# Side chains at the interface: a minibinder for a putative phosphatase

The starting design is a 93-residue minibinder modelled against a putative serine/threonine protein phosphatase from Nitrobacteraceae, whose sequence here may be just one domain. Every structure and binding outcome below comes from computation, not measurement.

Target: MSLTYVIPDIHGRFDLLSEALHGIHAHAAGNGGTLVMLGDYVDKGPDSDKVIARLRRGMPAGWTFVPLKGNHDAMMISACRDPATMTRWLKRGGDAVVESYGGDPLGRIDIQDSQAV

Starting binder: QRDRIRIFRFEFDDDSSSGADPRETLEGVIELGLVIKDYNEARDDDDDDEADRLRRRAERKLRDLKKINGNVARPRELSPDGESSLEFPGFKN

A model of the two together, with the target as the first chain:
């Protein structure tokens, strides 16, 4: 029996992500599995920096980790590379991301590009 | 105002899954997962017409996934503490 766990959008809620990961590890009981994260890790919520840092740690041995990039994640990456898109991103929740990082999220995001629909 | 992340899980019977393509299976899980996410959002917004439309789409995606990997069970919602075994609420039954 093979298990695949799916975490939907997080939007800067590190508290909720931490609870979700705790529950997944408790359910798996050391057997591992696949974790799919559907993207939208950042924007709106207060702790996008902590969410990204947690994702960069990955999963322990025995896990397959599939972190997809969502629309908000793509918007943030664009804003960091292209100033013309920055204002739009900030209005759609990116202001909370900038606040969480103290103003510089650019070097901290390396989320797997996905064939997300 | 959001107070939880709705985790769901898929279960595959490895005893008879040797013919299923793991990448196609994962793509099917992703497609269904995205529909379930949208369904939960429609439910949270009390958009009953959209929720019903998305529920039917999720049922179609589950049937498609079962064509790829016939051993997949219906997805189940998992509580944050890992103790839930309830059927995913978006699927009747």
């Amino acid at each position: 029996m093979s298990l695949t766990y799916v975490i939907p959008d997080i939007h800067g809620r590190f508290d909720l992500l931490s609870e979700a990961l705790h529950g997944i590890h408790a359910h798996a009981a050391g057997n591992g599995g696949t974790l799919v994260m559907l993207g939208d890790y950042v924007d709106k919520g207060p702790d996008s920096d902590k969410v990204i840092a947690r994702l960069r740690r990955g999963m322990p041995a025995g896990w397959t980790f599939v972190p997809l990039k969502g629309n908000h994640d793509a918007m943030m990456i664009s804003a960091c590379r292209d100033p013309a898109t920055m204002t739009r991103w900030l209005k759609r929740g990116g202001d909370a991301v900038v606040e969480s990082y103290g103003g510089d999220p650019l070097g901290r995001i390396d989320i797997q590009d996905s064939q997300a629909v | 105002q959001r107070d939880r992340i709705r985790i769901f899980r898929f279960e595959f019977d490895d005893d008879s899954s040797s013919g299923a393509d793991p990448r196609e299976t994962l793509e099917g899980v992703i497609e269904l997962g995205l529909v379930i996410k949208d369904y939960n959002e429609a439910r949270d917004d009390d958009d009953d017409d959209e929720a019903d439309r998305l529920r039917r789409r999720a049922e179609r995606k589950l049937r498609d996934l079962k064509k790829i990997n016939g051993n997949v069970a219906r997805p189940r919602e998992l509580s944050p503490d890992g103790e839930s075994s309830l059927e995913f609420p978006g699927f009747k039954n």

The binder's first strand pairs with the target's N-terminal strand, with F8, F10 and F12 hydrogen bonding backbone to backbone with target V6, T4 and S2. On one side, binder I5, I7 and L78 rest against a target helix running through L16, A20, I24 and H27. On the other, the binder's first helix lays L26, I30 and L34 against target V66, L68 and L38. Binder R2 forms a salt bridge with target D9.

Each candidate is built on the reference, the best design so far, and compared with it. Substitutions always refer to the binder.

## V29L

How does V29L stack up against the reference? It falls behind in predicted binding. In the binder's helix, V29 only grazes target T4 and V6. Leucine packs against T4, but binder F12 and L26 lose their packing on target S2 and V66. The longer side chain may fit awkwardly between helix and strand.

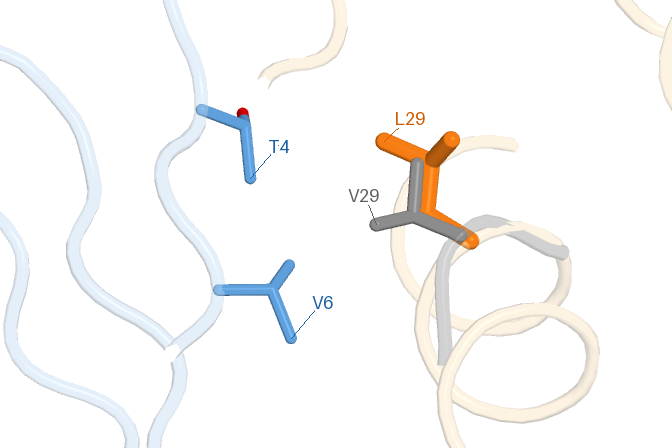
V29L beside target T4 and V6, with the old side chain gray, the new one orange and target residues blue. The close-ups each come from a single predicted structure, whose polar contacts are dashed; only those that persist from model to model count as bonds in the text.

## E41R

Would you expect E41R to destabilise the complex? No, predicted stability stays about the same. The substitution turns a like-charge pairing with target D9 into a salt bridge. That sounds helpful, but binder R2 already pairs with D9, so another positive partner may add little. The reference keeps its glutamate.

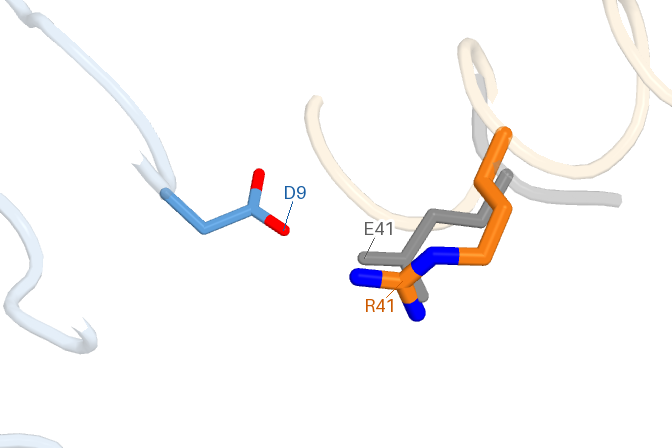
E41R beside target D9.

## R4V + F10S

Would R4V + F10S change how the binder holds the target? Yes, predicted binding is far weaker, and the model finds no reliable pose. Binder R4 merely brushes target L16 from a loop, whereas F10 sits mid-strand, bonding to target T4 and packing on V6. Trading that large hydrophobic ring for a small polar group is the likelier cause, though neither substitution is tested alone.

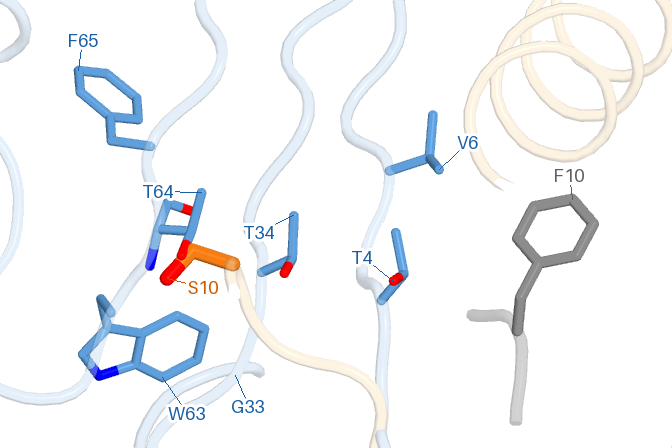
F10S laid onto the reference pose, with target T4, V6, W63 and F65 among the residues drawn.

## R2M + R9N

Where does R2M + R9N stand against the reference? Its predicted binding is worse. Methionine keeps the backbone hydrogen bond to target R13 and packs on I10, R13 and L16, but gives up arginine's bonds to D9, which binder K37 now bridges. On the strand, asparagine still touches target Y5 but loses arginine's packing and hydrogen bond with H27. Either loss could contribute.

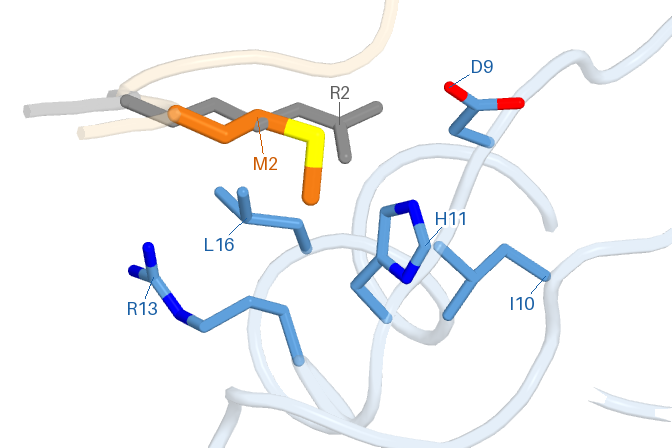
R2M beside target D9, I10, H11, R13 and L16.

## R9N + D14V

Is R9N + D14V likely to destabilise the complex? Yes, the prediction is a less stable complex. Asparagine again falls short of target H27. In the loop after the strand, valine loses aspartate's packing on target M1 and its hydrogen bond to the S2 backbone. A new salt bridge from binder K37 to target D40 apparently cannot compensate. Both R9N candidates trail, which casts suspicion on it without isolating it.

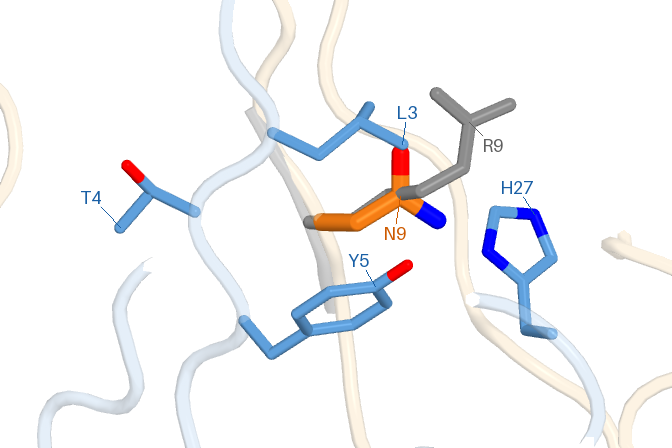
R9N beside target L3, T4, Y5 and H27.

## R6E

Does R6E bind any differently? Yes, it is predicted to bind more weakly. Either side chain at this loop position only skims target V6 and P8, so direct contacts explain little. The new negative charge might be unwelcome in an already acidic binder.

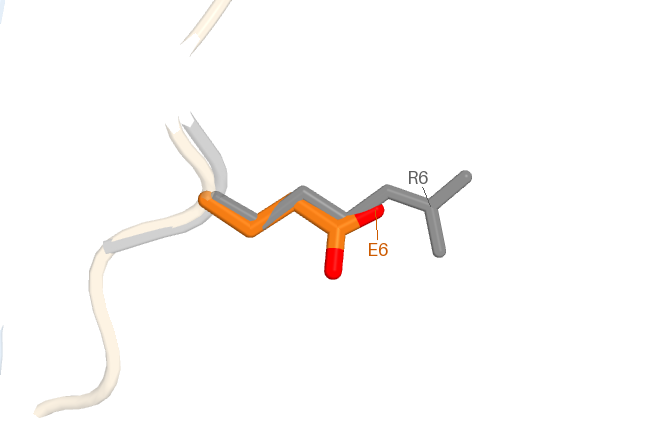
R6E, with no target residue close enough to draw.

## I7L + D81S

How does I7L + D81S compare with the reference? It is roughly level in predicted binding and is not carried forward. Leucine covers target A20 and I24 as isoleucine does, while serine, like aspartate, hardly meets target G23 and A26. Binder I5 gains packing on target I7, but both loop positions essentially keep their roles.

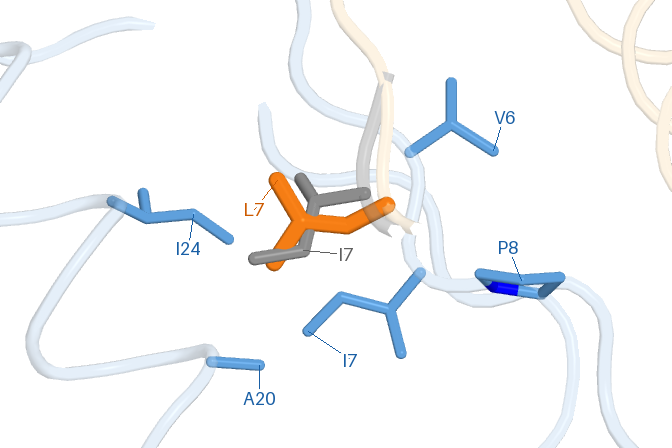
I7L beside target V6, I7, P8, A20 and I24.

## E31M

Should E31M destabilise the complex? No, computed stability is about unchanged, and the reference stands. The helix glutamate makes only a glancing contact with target V117, and methionine finds no lasting partner. A hydrophobic side chain probably has little to offer with no target surface to cover.

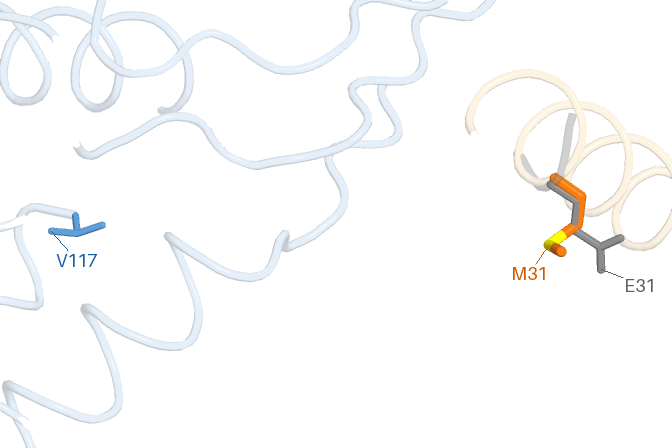
E31M near target V117.

## R2P + G33A

Would R2P + G33A alter binding? Essentially no, by prediction, so neither is kept. Proline retains the backbone hydrogen bond to target R13 but loses the contacts with D9 and L16. In the helix, alanine's methyl group packs on target V6 and L38, where glycine scarcely reaches L38. A gain may offset a loss, or both may be minor.

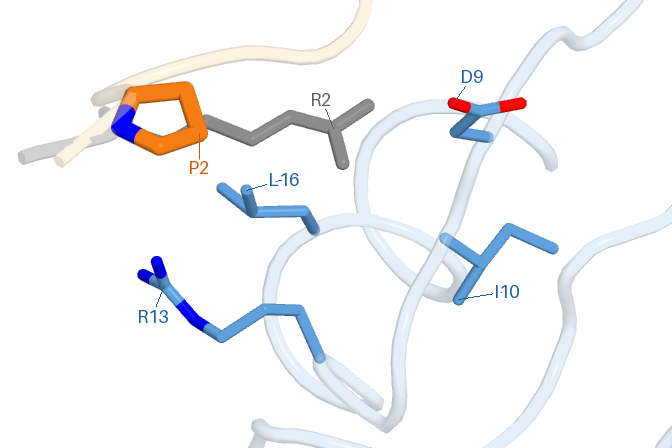
R2P beside target D9, I10, R13 and L16.

## D14E

How does D14E measure up? It trails the reference in predicted binding. Glutamate packs on target M1 and S2 but loses the hydrogen bond to the S2 backbone, and binder F12 slips off S2. Since valine also loses that bond, aspartate's short reach and polar tip may be what suits this spot.

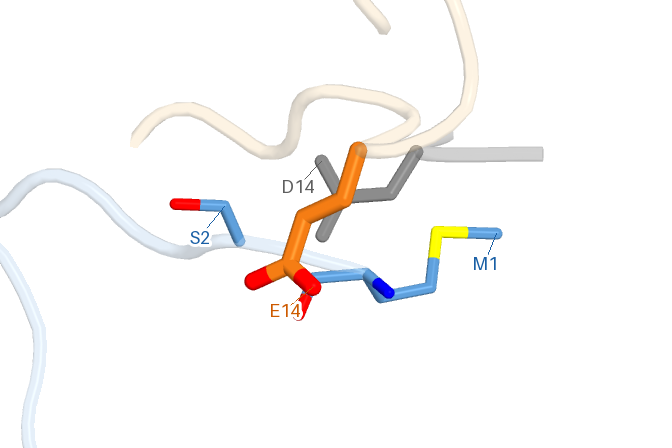
D14E beside target M1 and S2.

## V29K + K37Y

Would you expect V29K + K37Y to destabilise the complex? Yes, the predicted destabilisation is large. Lysine at 29 packs against and hydrogen bonds to target T4, tyrosine at 37 keeps the packing on target P8 and D9, and binder I30 shifts from target L68 to V36. These contacts hardly explain the drop. Squeezing a charge in beside the strand could be costly, as could removing one near target D9 and D40.

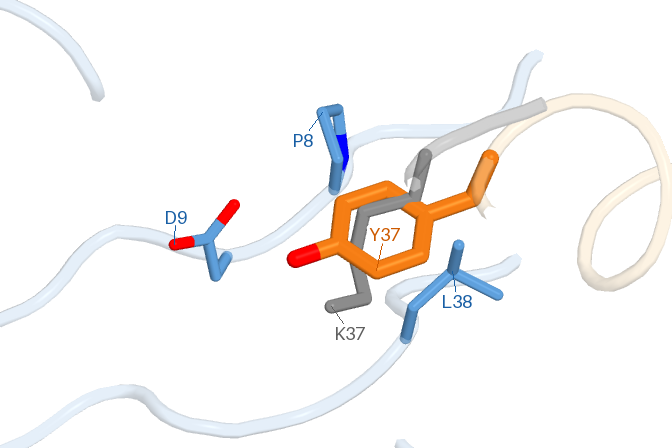
K37Y beside target P8, D9 and L38.

## R6V + L34Y

Does R6V + L34Y change the binder's grip? Yes, predicted binding weakens. Valine is as marginal to the interface as R6. Tyrosine keeps leucine's packing on target L38 and adds a hydrogen bond to its backbone, while binder F12 and L26 lose their packing on target S2 and V66. The extra bond does not rescue the pair, and the blame cannot be assigned to either substitution.

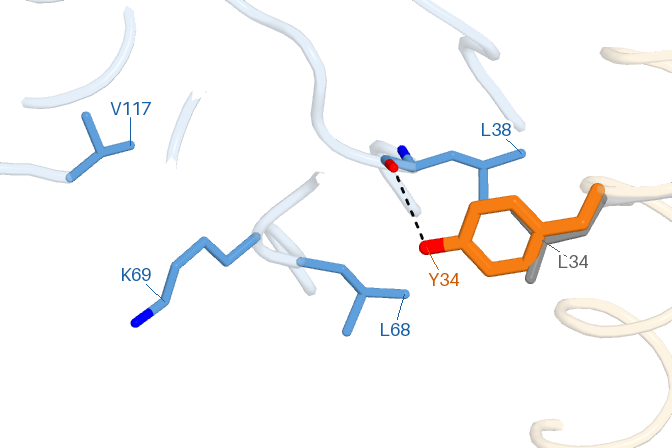
L34Y beside target L38, L68, K69 and V117.

## I7V

How does I7V stack up against the reference? It comes out ahead in predicted binding and becomes the new reference. Valine still packs on target A20 and I24, and binder I5 now reaches target L17. Removing one carbon may let the loop settle against the target helix. Binder F12 loses its packing on target S2 here too, so that loss alone is a poor explanation for the earlier setbacks.

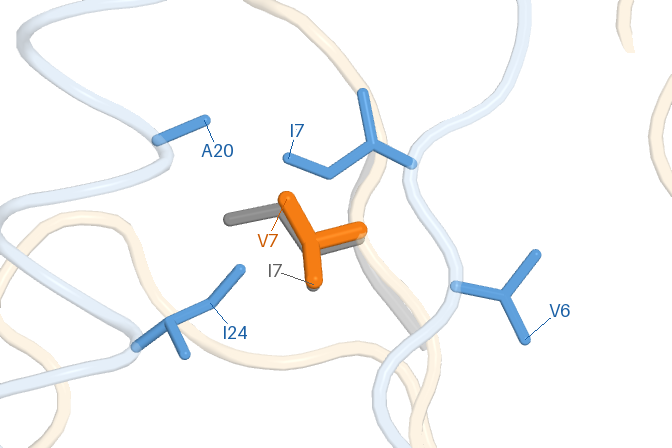
I7V beside target V6, I7, A20 and I24.

## R9L + L34F

Is R9L + L34F likely to destabilise the complex? No, it is predicted to stabilise it, and both join I7V in the reference. Leucine gives up the hydrogen bond to target H27 but, unlike asparagine, packs across L3, Y5 and H27. Phenylalanine spans target L38 and L68, and binder I30 gains target V36, although L26 leaves target V66. Broader hydrophobic coverage is a plausible reason, with the credit unresolved between the two.

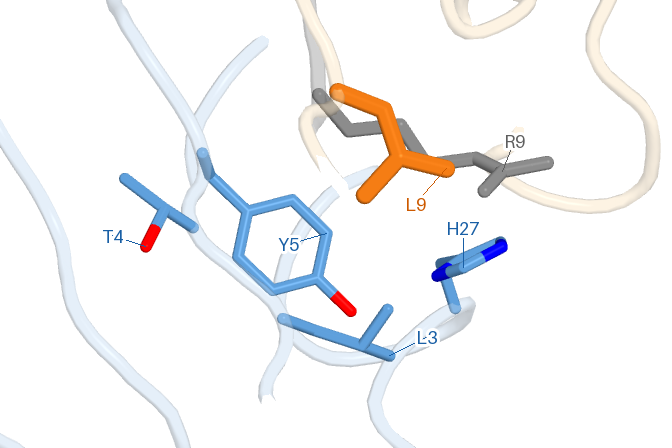
R9L beside target L3, T4, Y5 and H27.

## S79M

Would S79M leave the binder binding any differently? Yes, more strongly in the prediction, so it is carried forward. Neither serine nor methionine holds a steady contact with the target from this loop, which suggests an indirect effect. Neighbouring P80 now packs on target E19 and binder L26 regains target V66, while binder D13 and D14 shed some contacts with the target's N-terminus.

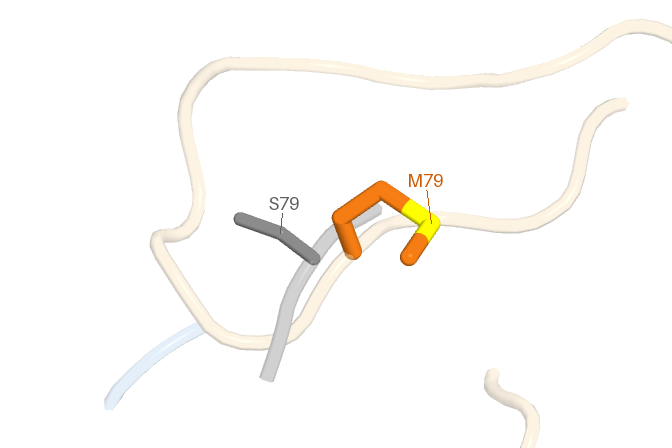
S79M, with no target residue close enough to draw.

## F34P

Where does F34P stand against the reference? It is far behind in predicted binding. In the current reference, phenylalanine packs on target L38, G70 and N71, and proline keeps none of these contacts. Proline also lacks the backbone NH that a helix relies on, so it may distort the helix as well as vacate the patch.

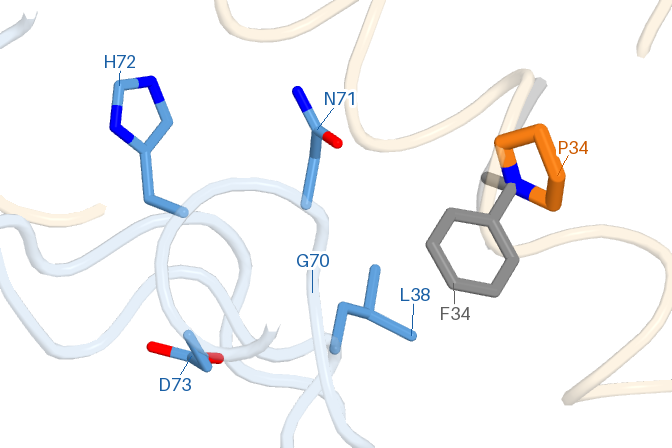
F34P beside target L38, G70, N71, H72 and D73.

## V29L on the updated reference

Would you expect V29L to destabilise the complex in this background? Yes, predicted stability falls. Valine lightly touches target T4 and V6, and leucine only grazes T4. Binder I5 and K37 gain packing on target P8 and L38, but L26 again loses target V66. The repeat suggests that extra bulk here nudges the helix out of place.

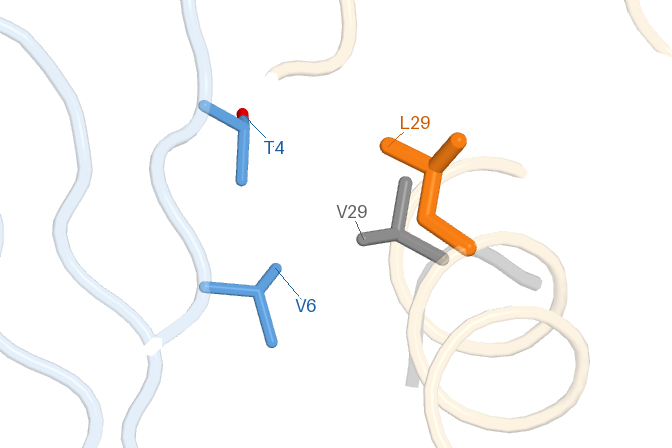
V29L beside target T4 and V6.

## What this target wants from a binder

The best design overall carries I7V + R9L + L34F + S79M. Its predicted binding is far better than the starting design's, and its interface is modelled with confidence.

Final binder: QRDRIRVFLFEFDDDSSSGADPRETLEGVIELGFVIKDYNEARDDDDDDEADRLRRRAERKLRDLKKINGNVARPRELMPDGESSLEFPGFKN

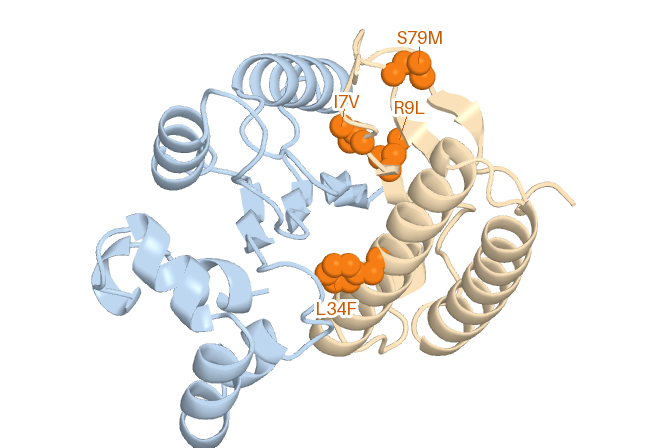
The final complex, with the target pale blue, the binder pale orange and side chains that differ from the start as orange spheres.

The predictions favor a paired strand flanked by hydrophobic packing. Binder F8, F10 and F12 supply the backbone pairing, and the ring at 10 looks worth preserving. Aspartate at 14 secures the strand's end against the target's N-terminal backbone.

On the target-helix side, the predictions favor nonpolar side chains of the right size: I5 against target L16 and L17, a compact valine at 7 against A20 and I24, and leucines at 9 and 78 against Y5 and H27. Methionine at 79 seems to help indirectly. On the other side, binder L26, I30 and F34 cover target V66, L68 and L38, with valine the best residue tried at 29. Binder R2 and K37 offer positive charges to target D9 and D40, though R2 appears replaceable in some contexts and arginine at 41 adds no clear predicted benefit.

The predictions argue against proline at 34, longer side chains at 29, and glutamate at 6 or 14. Serine at 10, asparagine at 9 and tyrosine at 34 or 37 are suspect, but appear only in paired substitutions. Across these candidates, well-fitted hydrophobic packing is a better guide to predicted binding than an added hydrogen bond or salt bridge.